Scientist: The target is a DUF6894 domain-containing protein from Microvirga, and the binder is a nanobody.

Target sequence: MRRFYFDVLDGDSFTRDDEGLELEDLNAAEAMAVGAAAEIGQYNLPKRLSPEICVRVRDEQGEPVLSVAVAMTVRRKTCADA

Starting nanobody: EVQLLESGGGEVQPGGSLRLSCAASGFTSPVDMDSWYRQAPGKQREWVSIIFRSGDTYYAESVKGRFTISRDNAKNTLYLQMSSLRAEDTAVYYCARTEFTLLPDGSWSISYYWGQGTLVTVKP

A model of the two together, with the target as the first chain:
Amino acid sequence: MRRFYFDVLDGDSFTRDDEGLELEDLNAAEAMAVGAAAEIGQYNLPKRLSPEICVRVRDEQGEPVLSVAVAMTVRRKTCADA
Amino acid sequence: EVQLLESGGGEVQPGGSLRLSCAASGFTSPVDMDSWYRQAPGKQREWVSIIFRSGDTYYAESVKGRFTISRDNAKNTLYLQMSSLRAEDTAVYYCARTEFTLLPDGSWSISYYWGQGTLVTVKP
């Protein structure tokens, strides 16, 4: 078991995870980060307050080990984009 | 008052089955995920499974194929269906909830909540 920390960057807002969560390995931490980013994004991206949600994962030594970013883009149909 | 309450623990024979439940109350966050952990006597607590609001699930290697995590959002209840139980599955099982809450100032808060545990004993 390893402990991982899930920091959240939402526009200019940064939240440091000081508690963390014990998980089996990096694959489990990735699944957690993907799930968290997707849920935060689903909730907050449609409000158009921030273009991107990023979950950054740190290990027990404080080293970054992965990050997951989710963004929403709206494109209206136009003739000029051919 | 935020509360998680496990139930369904007990004694079972090897190869048997149990279903654990975790009733949740006092939670209001739209961004959450639920987990099961266990702690055997004299060992550190270990992760067992996680379920996301999307319905996606993940399991520790030691329980894959034998345990199924599920969640009933209408009842605000987390489940762990355990089958093919072994002596090494004997432990206190804890449910946990992770919540991400958007604060009025636009920042996020991350909260981890734990239940009190329910004992599962697999007889030799």

Where do they meet?

Colleague: The site spans a helical face of the target, from A28 to K47, and neighbouring strands and loops. It mixes nonpolar residues such as V8, M32 and I40 with acidic ones such as D10, D17 and E39. Numbering is sequential along each chain and follows no antibody scheme. All structures and outcomes here are computed, and none comes from an assay. Each mutant is compared with the template, the best design so far.

Scientist: Should the F100Q mutant bind worse than the starting template?

Colleague: Yes, it is predicted to bind far worse. F100, in CDR3, rests against target V8, A36 and I40. Glutamine is polar and probably suits that hydrophobic patch poorly, though the mutant has no reliable structure to inspect.

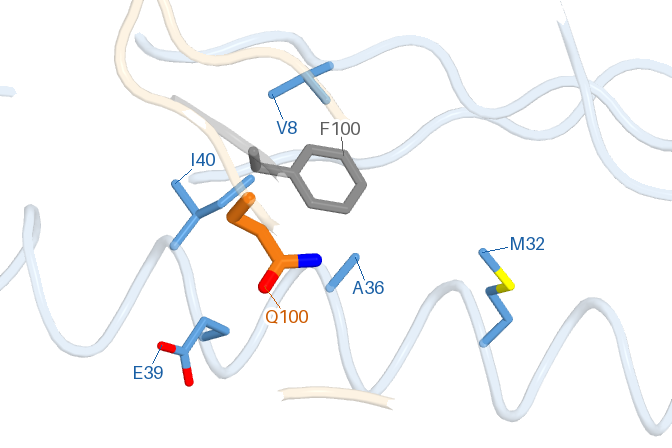
F100Q near target V8, A36 and I40, with the old side chain gray, the new one orange and target residues blue. The close-ups each come from a single predicted structure, whose polar contacts are dashed; the description keeps to bonds found in a majority of the models.

Scientist: Is binding enhanced by F100I?

Colleague: No, predicted binding is greatly diminished, and again the nanobody cannot be placed with confidence. Isoleucine is hydrophobic too, so the patch seems to need the reach or flat shape of the phenylalanine ring. F100 stays.

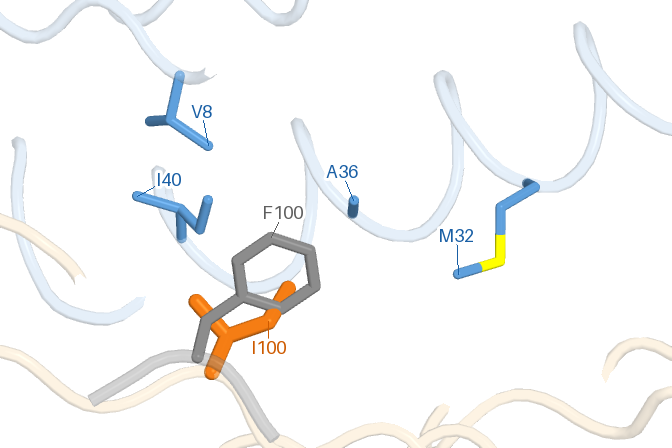
F100I with target V8, M32, A36 and I40.

Scientist: How does I110R compare with the template in affinity?

Colleague: It falls far short in the prediction. I110, in CDR3, lies against target T15 and D17. Arginine forms a salt bridge with D17 but gives up T15. The charge pair may not repay the lost packing and the cost of shedding water.

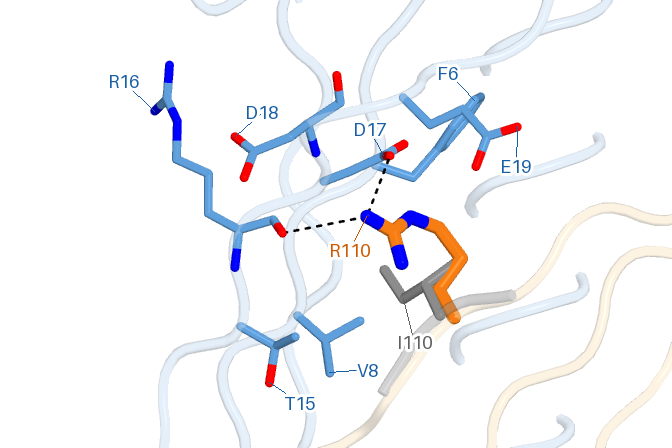
I110R with target T15, D17 and their neighbours.

Scientist: True or false: Y112I would favor binding.

Colleague: False; it is expected to disfavor binding strongly. Y112, in CDR3, hydrogen-bonds to target D17 and also covers E19, G20 and L21. The mutant's placement is uncertain, but isoleucine has neither the hydroxyl nor the broad ring, and either loss could matter.

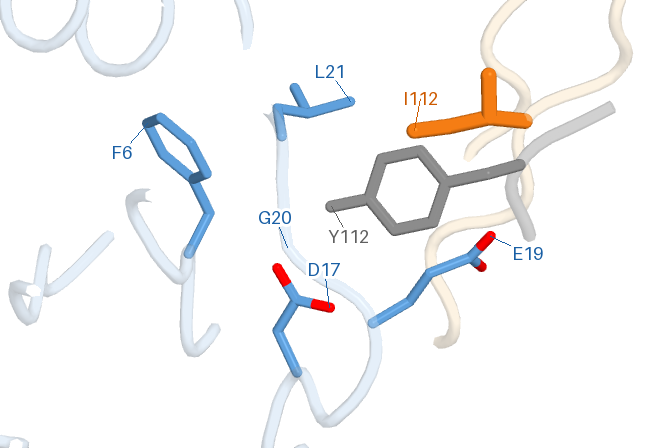
Y112I with target D17, E19, G20 and L21.

Scientist: Assess whether T98F damages binding.

Colleague: It does; modelled binding suffers. T98, in CDR3, only grazes target L21 and M32, while phenylalanine presses against both. However, binder Y37 loses its contact with target L21, and binder Y112 with target G20. The ring seems to gain its place at its neighbours' expense.

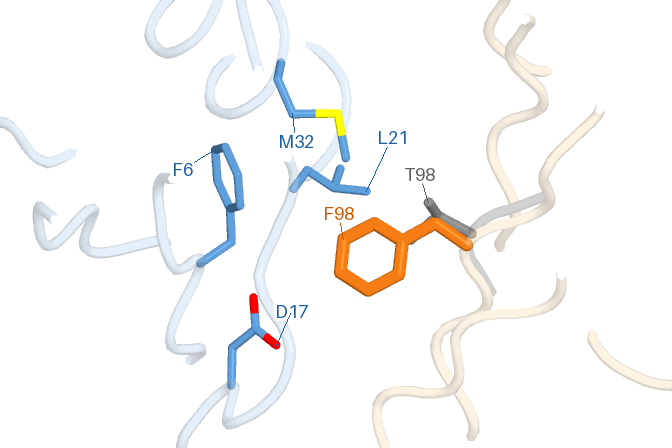
T98F with target F6, D17, L21 and M32.

Scientist: Should Y58H bind worse than the template?

Colleague: No, it is predicted to bind better, and it becomes the template. Both rings at this CDR2 position sit against target A31. Elsewhere, binder F52 gains contact with target E39, while binder D32 approaches that same acid, a potentially repulsive pairing. The smaller ring may let CDR2 settle more favorably overall.

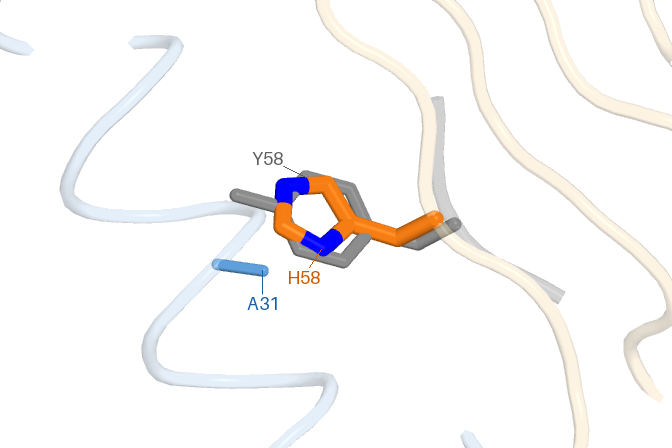
Y58H with target A31.

Scientist: Does H58D enhance binding?

Colleague: No, computed binding drops sharply. Aspartate hardly reaches target A31, and binder D32 and F52 lose their contacts with target E39, including a backbone hydrogen bond from D32. A short, charged side chain probably covers alanine less well than either ring. H58 stays.

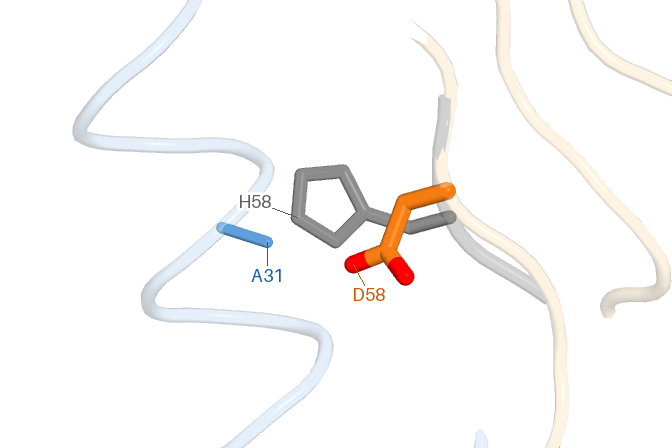
H58D with target A31.

Scientist: How does R53Q compare in affinity?

Colleague: It outperforms the template in the prediction and is carried forward with Y58H. In CDR2, both arginine and glutamine touch target E39 and make a backbone hydrogen bond to it. Those unchanged contacts don't explain the gain, though arginine has no salt bridge to lose here.

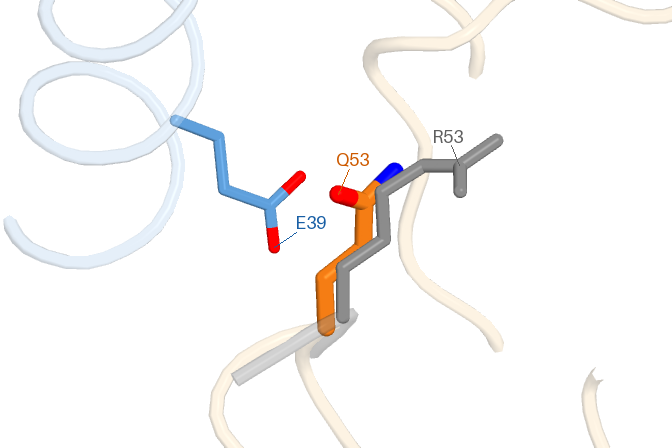
R53Q with target E39.

Scientist: True or false: relative to this template, W108Y would favor binding.

Colleague: False; predicted binding is far weaker. W108, in CDR3, spans target V8, D10, I40, Y43 and N44. Tyrosine keeps the hydrogen bonds to target D10 and T15 and packs against T15, but loses Y43 and N44. Binder W47 also loses target E24. Tryptophan's double ring seems necessary to bridge strand and helix fully.

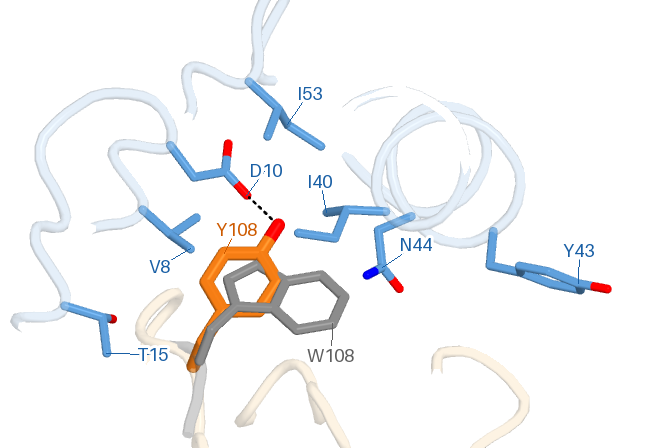
W108Y with target V8, D10, T15, I40, Y43 and N44.

Scientist: Assess whether V31I harms binding.

Colleague: It does; binding is expected to suffer. V31, in CDR1, nestles against target E39, I40 and Y43. Isoleucine touches the same residues, so the contacts give no clear cause. Its extra carbon may strain a close fit.

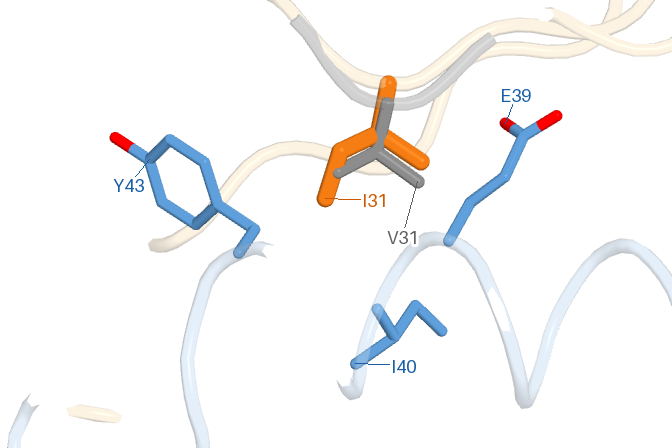
V31I with target E39, I40 and Y43.

Scientist: Should V31L bind worse than the template?

Colleague: Yes, far worse, as modelled. Leucine keeps target Y43 but loses E39 and I40, and binder F100 comes away from target V8. Valine's compact shape appears to fit where both larger side chains struggle, so V31 stays.

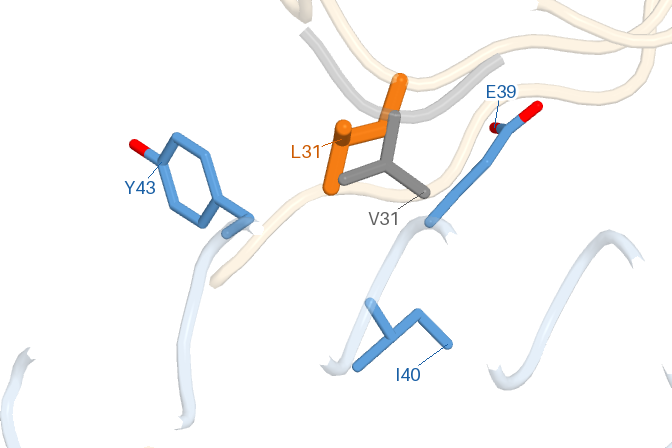
V31L with target E39, I40 and Y43.

Scientist: Is binding enhanced by I50Y?

Colleague: No, predicted binding is diminished. I50, in CDR2, just brushes target M32. Tyrosine packs against target L23 and M32 and hydrogen-bonds to the backbone of A28 and M32. Yet binder D32 loses its backbone hydrogen bond to target E39, and binder M33 and T98 lose target A36 and M32, respectively. Although binder F52 picks up A36, the added bulk may disturb more than it contributes.

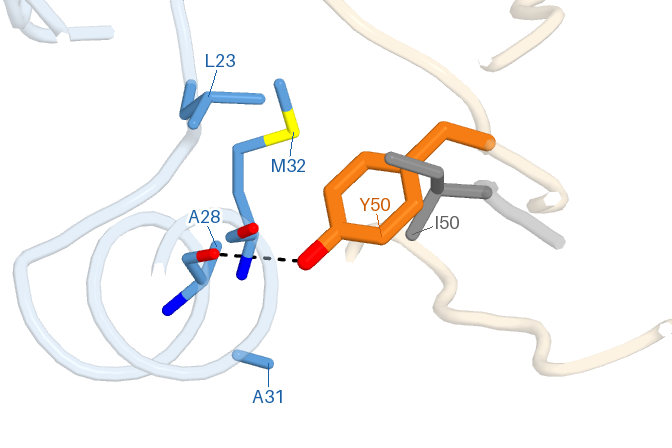
I50Y with target L23, A28, A31 and M32.

Scientist: How does the affinity of D56N compare with the template's?

Colleague: It is predicted to be higher, so D56N joins Y58H+R53Q in the template. Neither residue at this CDR2 position makes a lasting target contact, though binder L102 now meets target Y43. Removing a negative charge might ease repulsion from the acidic target, but no direct contact establishes that.

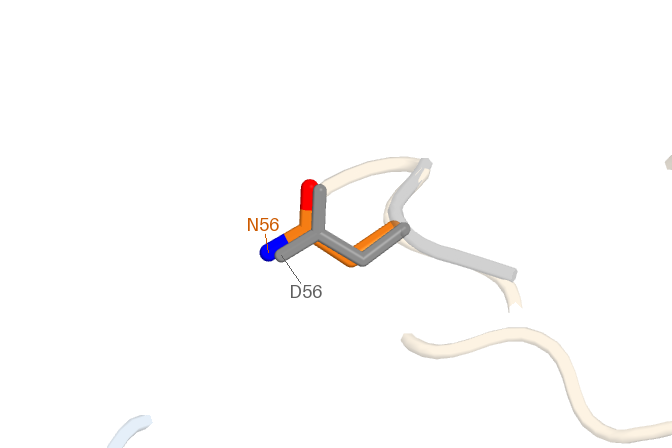
D56N, with no target residue near enough to be drawn.

Scientist: True or false: G106N would favor binding.

Colleague: False; computed binding is essentially unaffected. G106, in CDR3, skims target S13, and the asparagine mutant makes a backbone hydrogen bond to it. That bond may merely replace one with water. The mutation is not kept.

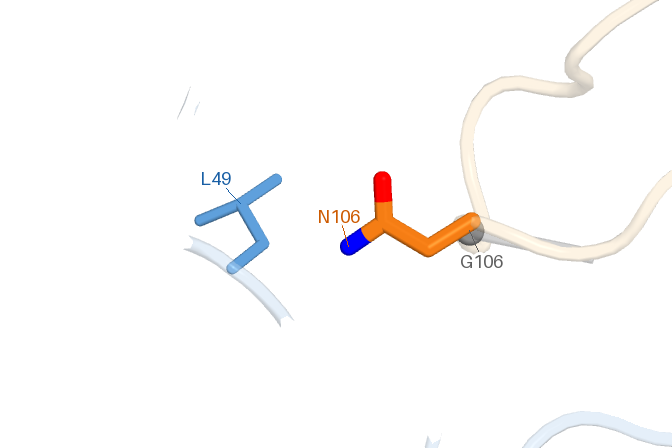
G106N with target L49.

Scientist: Assess whether T98I damages binding.

Colleague: It doesn't; predicted binding holds steady. In this template, binder T98 rests on target M32. Isoleucine only lightly touches target L21 and M32, while binder F100 gains contact with M32. These shifts may cancel out, and T98 stays.

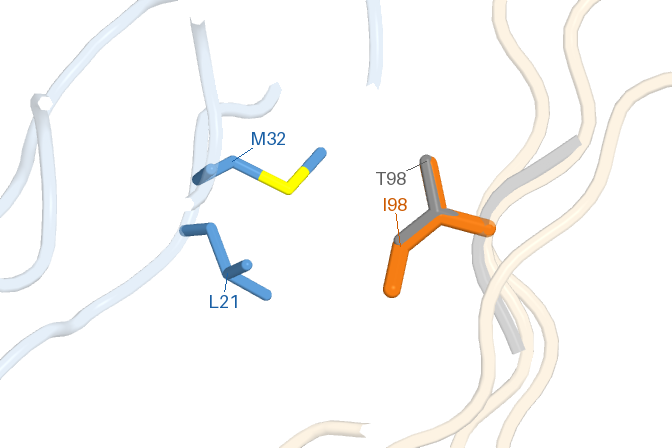
T98I with target L21 and M32.

Scientist: Should S54T bind worse than the template?

Colleague: No, it is expected to bind about the same. Serine and threonine at this CDR2 position both make only glancing contact with target E39, so the added methyl seems to have little to act on. The template is unchanged.

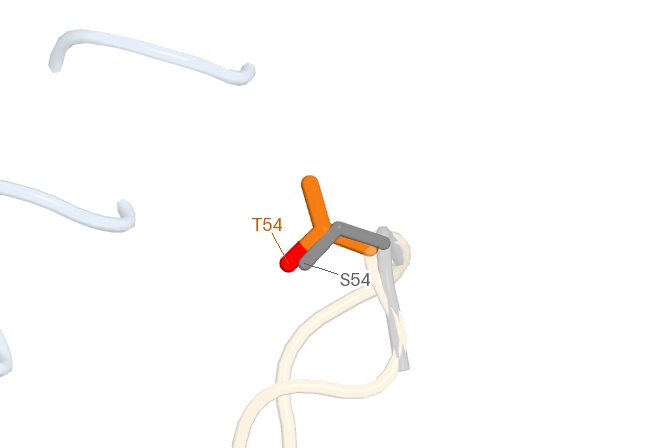
S54T, with no target residue near enough to be drawn.

Scientist: Does V31I enhance binding now that the template carries D56N?

Colleague: No, modelled binding is diminished again. Isoleucine still meets target E39, I40 and Y43, and binder F100 gains target M32. But binder D32 loses its backbone hydrogen bond and its charge proximity to E39, and binder L102 loses Y43. The larger residue may be nudging its neighbours out of place.

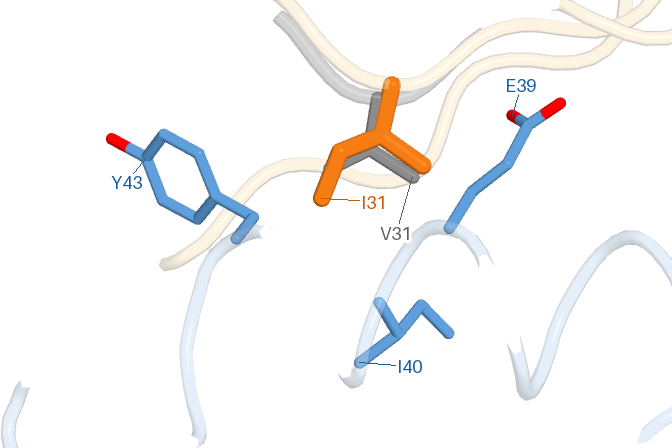
V31I with target E39, I40 and Y43.

Scientist: How does M33F compare with the template?

Colleague: It falls short in predicted affinity. Both residues at this CDR1 position lie against target M32 and A36, and binder I50 even gains contact with M32. The contacts leave the loss unexplained, although flexible methionine may follow the helix surface better than a rigid ring.

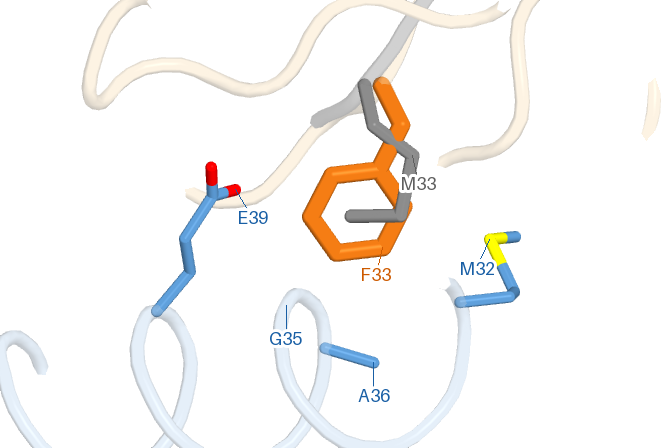
M33F with target M32, G35, A36 and E39.

Scientist: Which design is best overall?

Colleague: The one carrying Y58H+R53Q+D56N, all in CDR2. It is predicted to bind far better than the starting nanobody, and its interface is modelled with confidence.

Final nanobody: EVQLLESGGGEVQPGGSLRLSCAASGFTSPVDMDSWYRQAPGKQREWVSIIFQSGNTHYAESVKGRFTISRDNAKNTLYLQMSSLRAEDTAVYYCARTEFTLLPDGSWSISYYWGQGTLVTVKP

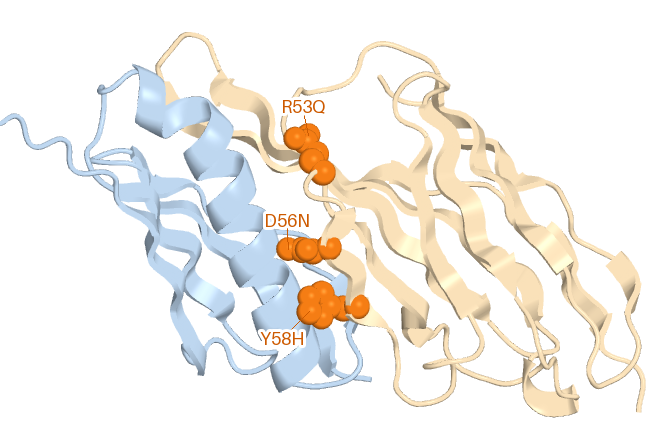
The whole final complex, with the target pale blue, the binder pale orange and the side chains changed by Y58H+R53Q+D56N as orange spheres.

Scientist: What does this target want from a binder?

Colleague: The predictions favor an interface carried by CDR3 aromatics. Binder F100 covers the target's hydrophobic V8, A36 and I40. Binder W108 bridges strand and helix while hydrogen-bonding to target D10, and binder Y112 lies along the loop while hydrogen-bonding to target D17. Beside them, binder position 110 does better with nonpolar isoleucine than with arginine.

Against the target helix, the predictions favor the binder's compact V31 and flexible M33, with histidine at 58 and neutral amides at 53 and 56. Binder F52 and framework residues Y37 and W47 also make contacts, though no mutant tests them.

They disfavor replacing the CDR3 aromatics with smaller side chains, putting aspartate at binder position 58, enlarging 31, or fitting rings into 33, 50 or 98. A new salt bridge or hydrogen bond does not ensure better predicted binding, particularly when existing packing is lost along the way.